Designing a minibinder against a SpoIIAA-like protein from Hymenobacter

The target is a SpoIIAA-like protein from Hymenobacter, with this sequence: MSLQLLTETSAISIYLDVDNQWLYADWHGHLTLARAQKCCTTLAYYVLQGQYTKIINDNTNVLSMSAEVSSWLANEYLPYVAVGGIKFIAWVNSPSMSAQCYTDIALGNLASPVVVRFTDTATACSWLQGAQFHSPNSIGAPVQNTHQLVELLQEHRTTAPLAEALKARLMSGSVYGQNRRNDRQ

The starting minibinder is: MIERLRIEFDLRNSSGASLPVTVVIDLKGRNQLTVIRTYDVDGEPFLVHVGVARNDDEVRVFVTATELDDPSDPFSLKPSRQEFEVRITEL

Backbone model:
Amino acid sequence: MSLQLLTETSAISIYLDVDNQWLYADWHGHLTLARAQKCCTTLAYYVLQGQYTKIINDNTNVLSMSAEVSSWLANEYLPYVAVGGIKFIAWVNSPSMSAQCYTDIALGNLASPVVVRFTDTATACSWLQGAQFHSPNSIGAPVQNTHQLVELLQEHRTTAPLAEALKARLMSGSVYGQNRRNDRQ
Amino acid sequence: MIERLRIEFDLRNSSGASLPVTVVIDLKGRNQLTVIRTYDVDGEPFLVHVGVARNDDEVRVFVTATELDDPSDPFSLKPSRQEFEVRITEL
């Protein structure tokens, strides 16, 4: 694994995984709405600029997450990056039980991207390397609406802390553009 | 609206031994669901994720397999590089 630091702030370190061509987001500390929005804006900039389809979202070092962050991720950020081209997110859990609960809420009705939860980075990376959609053999009905189930994903837990090997970089900037899909709706 | 799918594929180990796998995913009104299963194919363990994601236009399916790189270390993992021929049936 070859990581190139793109941006580092007090709340997030964003890397490019050069070998896998995906973004690795290492979040830190207490996630308030203002911090989460700023970090997610920077992450979305890289998604759009690099046209990446996969993210490792590492919450191993997340100490807490507020309810406003949960609501904002569900209703604004995650649908936005899905439109931007993200297909799969491997979400490595925080050790904080409350942060895990707010993550469950954020993901509960999500249609896209696909988010799968992990308790360790090694399993997350291995899964993400193989993640791709398959052509259906036979599906006759039109596809409607979006919901997400995370209850089976919560069974996938481990105590191995791999995130500390993946650190540190900064970039300032925002790609959270007013000219995104919302302008054309 | 599609709510239940049967997903079938062959899971192959490093020696070419094959295990037919069937997973039924019942979305129950959800827009995505991933199930996690473990399989043993002739002594080689696999961790398999099978998932369905539904949006306004389509239903998408993914199947991934992860192998143990070292049988004595459950965190020594590597992706299985096999291609899956996935058969999908609405139930």
């Amino acid at each position: 694994m070859s990581l190139q630091l793109l941006t580092e702030t007090s709340a997030i370190s964003i890397y490019l995984d050069v070998d896998n061509q995906w973004l690795y987001a290492d979040w830190h500390g207490h996630l308030t709405l203002a911090r989460a929005q700023k970090c997610c804006t920077t992450l979305a900039y890289y998604v759009l600029q690099g046209q990446y389809t996969k993210i490792i979202n590492d919450n191993t070092n997340v100490l807490s997450m507020s309810a406003e962050v949960s609501s904002w991720l569900a209703n604004e950020y995650l649908p936005y990056v899905a439109v931007g081209g993200i297909k799969f997110i491997a979400w490595v859990n925080s050790p904080s039980m409350s942060a895990q609960c707010y993550t469950d809420i954020a993901l509960g009705n999500l249609a896209s991207p696909v988010v799968v939860r992990f308790t360790d980075t090694a399993t997350a990376c291995s899964w993400l390397q193989g993640a791709q959609f398959h052509s259906p053999n036979s599906i006759g009905a039109p596809v409607q609406n979006t919901h997400q189930l995370v209850e089976l994903l919560q069974e996938h837990r481990t105590t191995a802390p791999l995130a500390e090997a993946l650190k540190a970089r900064l970039m300032s900037g925002s790609v959270y553009g007013q000219n995104r899909r919302n302008d054309r709706q | 609206m599609i709510e239940r799918l049967r997903i079938e594929f062959d899971l192959r180990n490093s020696s070419g031994a094959s295990l037919p796998v069937t997973v039924v995913i019942d979305l129950k009104g959800r827009n995505q669901l991933t199930v996690i299963r473990t399989y043993d194919v002739d002594g080689e363990p696999f961790l398999v994720h099978v998932g369905v994601a539904r949006n306004d236009d389509e239903v998408r399916v993914f199947v991934t397999a992860t192998e143990l790189d070292d049988p004595s270390d459950p965190f020594s993992l590597k992706p299985s590089r096999q291609e899956f021929e996935v058969r999908i049936t609405e139930l």

All structures and binding effects described here are predictions; none come from measurements.

Round 1 tries N31Q and P79Y. The binder's Asn31 sits in a loop against target Ala111, while its Pro79, on a strand, touches target Gln129. With these mutations, the binder is predicted to bind much less avidly, so the starting design remains the current lead. Gln31 adds contact with target Leu110 and Tyr79 with Gly130, but the binder shifts and loses both hydrogen bonds to target Ser126. Either larger side chain could be displacing it.

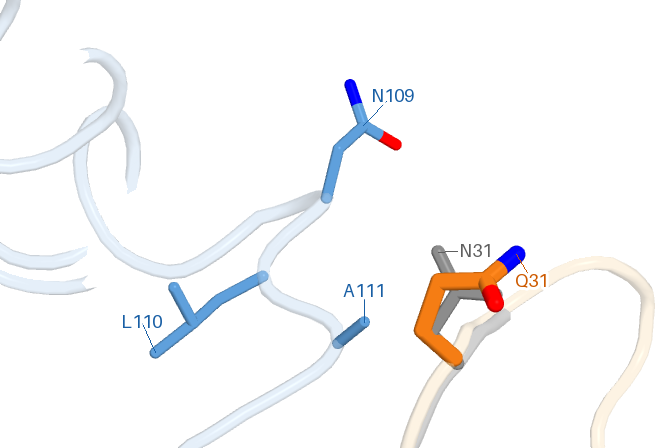
N31Q near target Asn109, Leu110 and Ala111, with the old binder laid onto the new pose; the old side chain is gray, the new one orange and the target's residues blue. These views use one predicted model apiece and draw its polar contacts as dashes; the text goes by what most predictions agree on, which may be fewer bonds.

Round 2 introduces L33M on a strand and D56L in a loop, where neither original residue steadily touches the target. Following these mutations, the complex shows essentially unchanged predicted binding, and neither is kept. The new side chains find no lasting contact either. The binder moves, bringing its Asn55 against target Ala111 and again losing the hydrogen bonds to target Ser126, which suggests those bonds are dispensable.

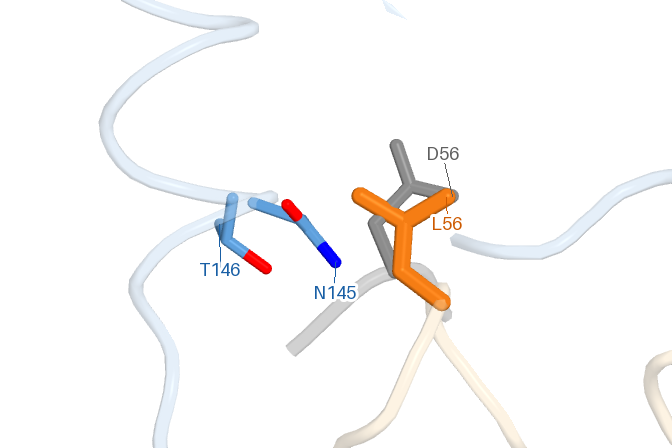
D56L with target Asn145 and Thr146, the old binder laid onto the new pose.

Round 3 pairs R30G with T34A. The binder's loop residue Arg30 has no stable contact, whereas Thr34 rests on Val116 in a target strand. The variant is predicted to bind far less strongly than the current lead and is dropped. Ala34 hardly reaches Val116, Gly30 holds nothing, and the pose changes. Lost packing is a plausible cause, though glycine could also loosen the loop.

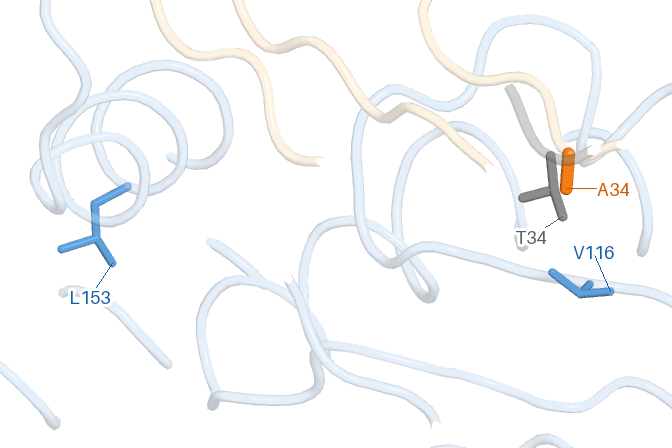
T34A with target Val116 and Leu153.

Round 4 makes R87K and I88V, at binder strand positions with no regular target contact. This variant is expected to show binding on par with the current lead, which stays. In a shifted pose, Lys87 meets target Ser138 and Val88 meets Pro136. These peripheral contacts seem to add little.

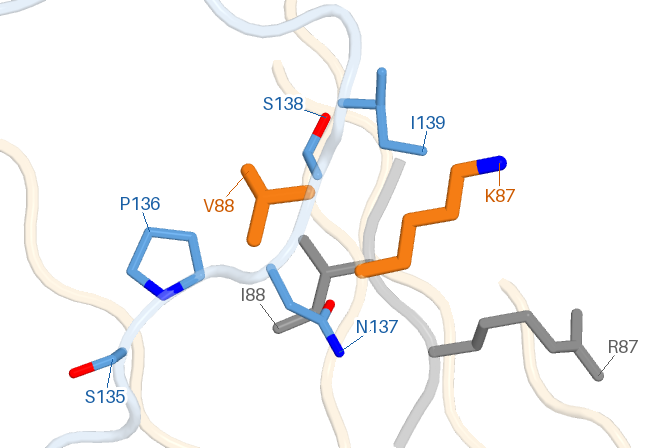
I88V and R87K with the target stretch from Ser135 to Ile139.

Round 5 combines N31Q with N55S. The binder's Asn31 lies against target Ala111, and its Asn55 only grazes target Asn145. With this pair, the binder is predicted to bind less avidly, and it is set aside. Gln31 spreads over target Asn109, Leu110 and Ala111, Ser55 brushes Ile139, and the repositioned binder gains a hydrogen bond from its Glu58 to target Asn137. The extra contacts don't explain the decline, but N31Q now appears in two setbacks, hinting that glutamine fits poorly.

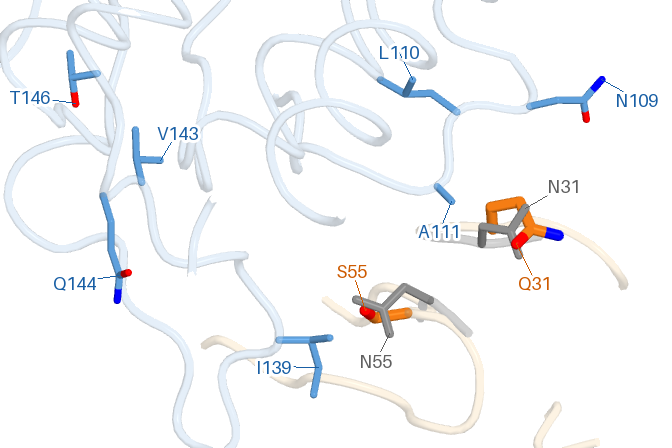
N31Q and N55S with target residues including Asn109, Leu110, Ala111 and Ile139.

Round 6 tests R54G and P79I. The binder's Arg54 skims target Ala111, and its Pro79 contacts target Gln129. Following these mutations, the modelled complex shows impaired binding, so both are discarded. Gly54 remains marginal, while Ile79 touches target Ser126 as well as Gln129. The binder shifts, and its Lys78 loses a backbone hydrogen bond to Ser126. Glycine may weaken its strand, or isoleucine may sit awkwardly on the target helix.

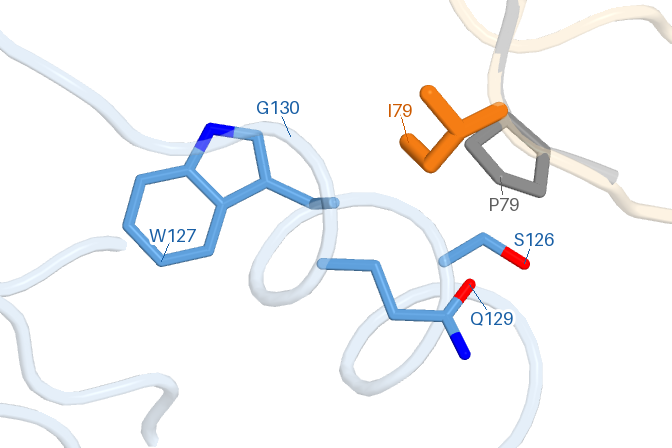
P79I with target Ser126, Trp127, Gln129 and Gly130, the old binder laid onto the new pose.

Round 7 brings L47S and E58A, both on binder strands. Leu47 makes slight contact with target Thr123, and Glu58 has no consistent partner. The variant is computed to bind about as strongly as the current lead and is not adopted. Neither replacement holds the target. As the pose moves, binder Pro79 reaches target Ser126, the hydrogen bonds to that serine disappear, and binder Phe84 leaves target His134. Those lost interactions appear to matter little.

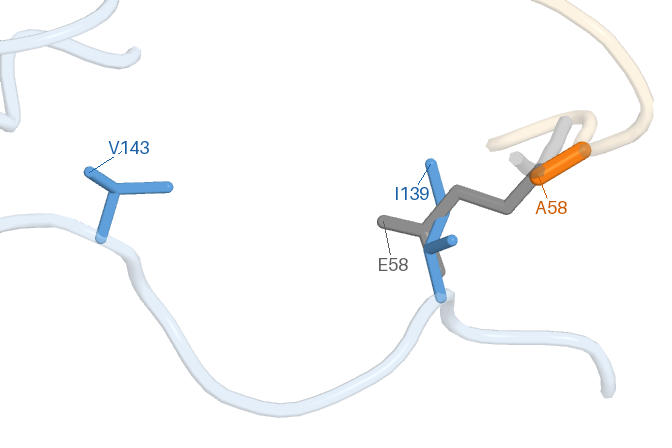
E58A with target Ile139 and Val143.

Round 8 tries N31T and V63A. Binder Asn31 touches target Ala111, and the backbone of binder Val63 hydrogen-bonds to target His134. The variant is expected to show much weaker binding than the current lead, and it goes no further. Thr31 keeps Ala111 and gains hydrogen bonds to the backbone of target Asn109 and Leu110, while Ala63 preserves the bond to His134. The binder nevertheless shifts, pulling its Thr66 off target Ser126. Threonine may seat the loop badly, or alanine, a poorer strand former than valine, may unsettle the sheet.

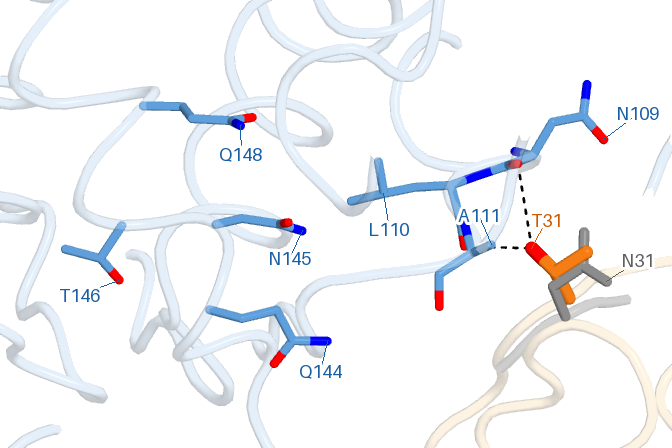
N31T with target residues including Asn109, Leu110 and Ala111.

Round 9 joins N55D to I88V. Binder Asn55 just brushes target Asn145, and binder Ile88 has no steady contact. With these mutations, the binder is predicted to bind much as before, leaving the current lead in place. Asp55 touches target Ala111 and hydrogen-bonds to Ser112, while Val88 meets target Pro136 and Ile139. An exposed hydrogen bond competes with water, which may be why this one brings no clear gain.

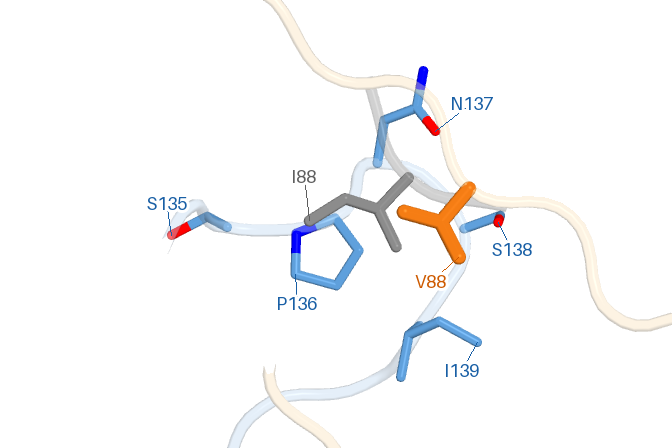
I88V with the target stretch from Ser135 to Ile139.

Round 10 combines T66L and P79Y. Binder Thr66 both touches and hydrogen-bonds to target Ser126, and binder Pro79 lies against Gln129 on the same target helix. Following these mutations, the complex shows improved predicted binding, and the variant becomes the current lead. Leu66 keeps the contact without the hydrogen bond, and Tyr79 covers Gln129 and Gly130. The binder resettles, with its Leu77 easing off target Thr123 and replacing Lys78 as a backbone partner for Ser126.

Glycine leaves room on a helix surface for a flat ring, so leucine and tyrosine may together cover this patch better. P79Y also features in round 1's setback, however, so its effect may depend on the accompanying mutation.

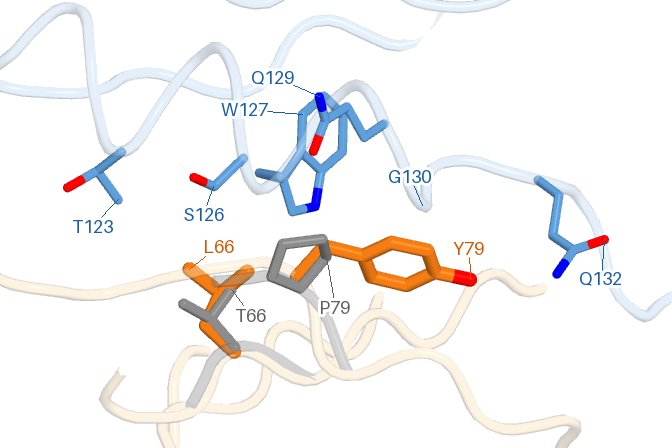
P79Y and T66L with target residues including Ser126, Gln129 and Gly130, the old binder laid onto the new pose.

Round 11 adds R30Q and R60W to this new lead. Binder Arg30 lacks a stable partner, while Arg60, on a strand, lies against target Phe133 and Asn137. The variant is expected to bind less strongly than the current lead and is passed over. Gln30 grazes target Gly108, and Trp60 keeps Phe133 but trades Asn137 for Gly140 and Ala141. Flexible, charged arginine may suit this target loop better than a rigid ring, although both variants that replace Arg30 also fare worse.

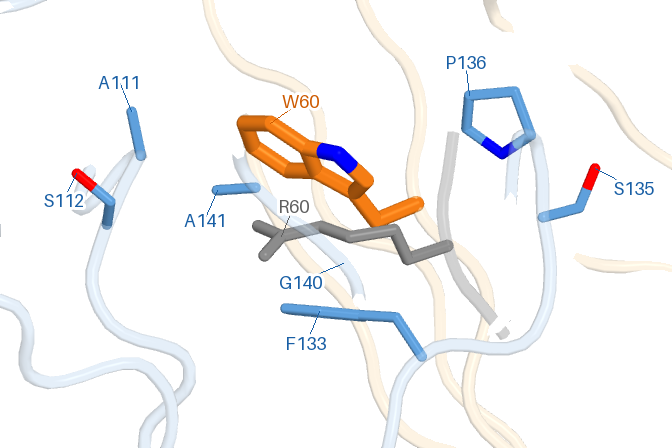
R60W with target residues including Phe133, Gly140 and Ala141.

Round 12 makes H49W and T64V on adjacent binder strands. His49 contacts target Trp127, and Thr64 contacts Trp127 and Gly130. The variant is predicted to show stronger binding, and it takes over as the current lead, with Leu66 and Tyr79 retained. Trp49 spans target Phe118, Thr123 and Trp127, while Val64 extends to Ala131, though binder Val63 loses its packing against target His134. The larger ring and the swap of a hydroxyl for a methyl probably suit this hydrophobic patch, but their contributions cannot be separated.

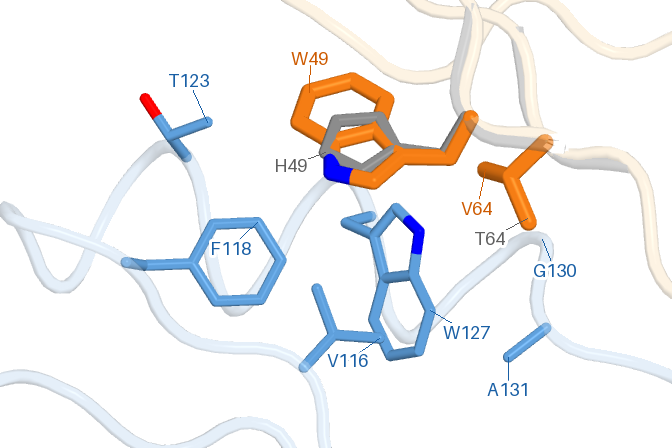
H49W and T64V with target residues including Phe118, Thr123, Trp127 and Ala131, the old binder laid onto the new pose.

Round 13 tests L77Y and Y79F. Binder Leu77 lightly touches target Thr123 and Ser126, and binder Tyr79 covers target Gln129 and Gly130. With these mutations, the binder is computed to bind about as avidly as before, so the current lead stands. Tyr77 only skims Ser126, and Phe79 keeps both of tyrosine's contacts. This suggests that the ring at 79 matters more than its hydroxyl.

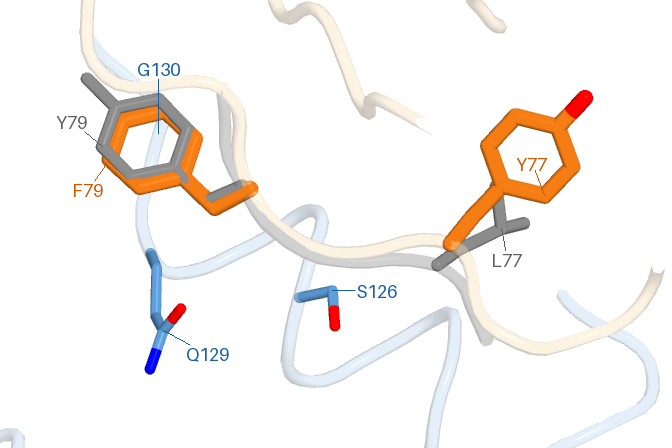
Y79F and L77Y with target Ser126, Gln129 and Gly130, the old binder laid onto the new pose.

Round 14 shortens two acidic residues with E3D and E90D, near the binder's ends, where neither has a lasting target contact. Following these mutations, the modelled complex shows roughly unchanged binding, and they are not carried forward. Both aspartates keep the charge and stay off the interface, so there is probably little for the target to notice.

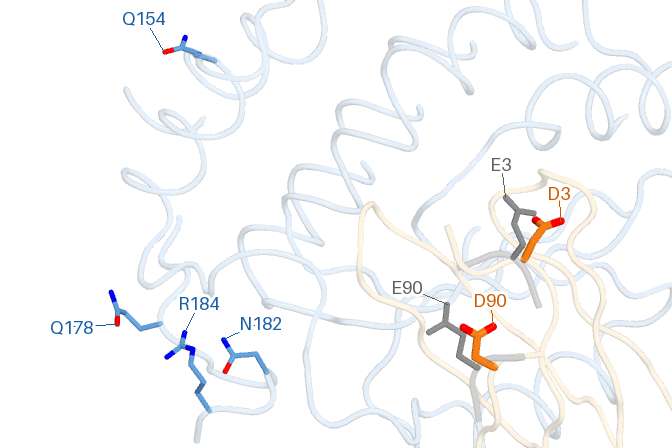
E90D and E3D with target Gln154, Gln178, Asn182 and Arg184.

Round 15 introduces E8Y and E58M, replacing two binder strand glutamates that have no regular target contact. The variant is predicted to bind far less strongly than the current lead and is rejected. It cannot be placed on the target with confidence, so contacts offer no explanation. Alanine at 58 is tolerated in round 7, which points tentatively to Tyr8, to methionine specifically, or to the loss of both charges.

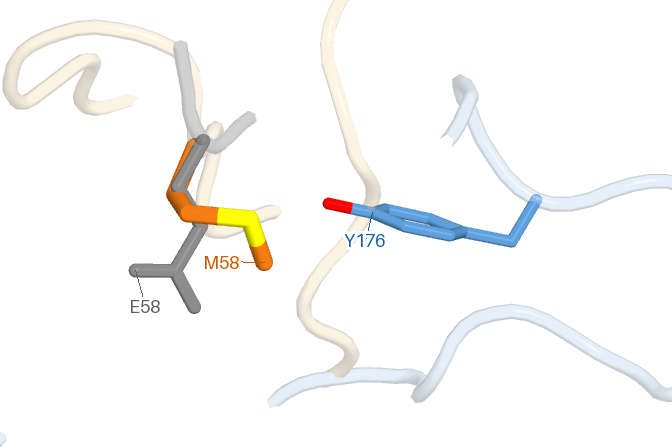
E58M with target Tyr176, the variant laid onto the earlier design's pose.

Round 16 pairs N31D with R87L. In the current lead, binder Asn31 touches target Ala111 and hydrogen-bonds to the backbone of Asn109, while binder Arg87 has no steady partner. The variant is expected to show much weaker binding, and the current lead is kept. The pose shifts, Asp31 retains only Ala111, and Leu87 engages nothing. Aspartate cannot donate a hydrogen bond as asparagine does, which may contribute. Since the glutamine and threonine variants also fare worse, asparagine's shape may matter too, though position 31 is never changed alone.

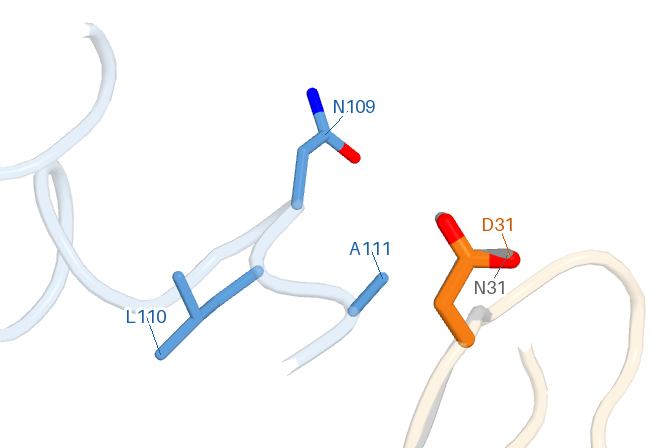
N31D with target Asn109, Leu110 and Ala111, the old binder laid onto the new pose.

The best design overall comes from round 12 and carries H49W, T64V, T66L and P79Y. It is predicted to bind far better than the starting design, with a confidently modelled interface. Its sequence is: MIERLRIEFDLRNSSGASLPVTVVIDLKGRNQLTVIRTYDVDGEPFLVWVGVARNDDEVRVFVVALELDDPSDPFSLKYSRQEFEVRITEL

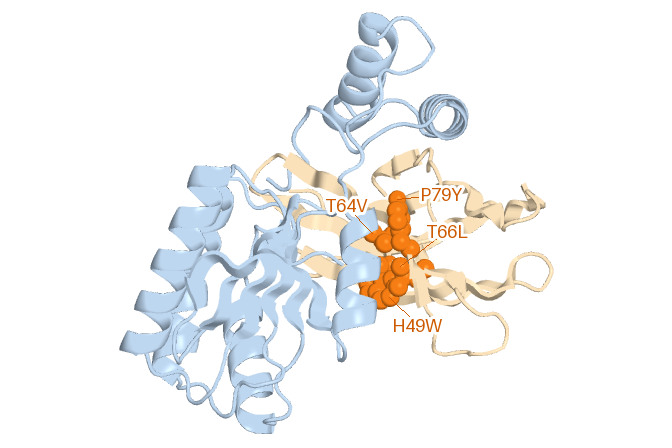
The whole final complex, with the target pale blue, the binder pale orange and the side chains that differ from the start as orange spheres.

The predictions favor a binder that lays hydrophobic side chains over the target helix from Thr123 to Gly130 and the strands beside it. That means a large aromatic at binder position 49 for target Phe118 and Trp127, valine at 64 for Trp127 and Ala131, leucine at 66 for Ser126, and tyrosine or phenylalanine at 79 for Gln129 and Gly130. The evidence for these comes from paired mutations. Binder Phe62, never varied, packs against target Phe88, Val114, Trp127 and Phe133.

Around that core, the favored design keeps polar anchors to the target backbone: Asn31 to Asn109, Gln32 to Leu110, Pro113 and Val115, and the main chain of Val61 to His134. Binder Thr34 covers target Val116, Arg60 rests on Phe133, and Val86 touches His134.

The predictions argue against replacing Asn31 or Arg30, shrinking Thr34 or Val63, putting glycine at 54, isoleucine at 79 or tryptophan at 60, and combining E8Y with E58M, though each warning rests on double mutants. Extra contacts at the rim bring little predicted gain, and the hydrogen bonds to target Ser126 appear expendable.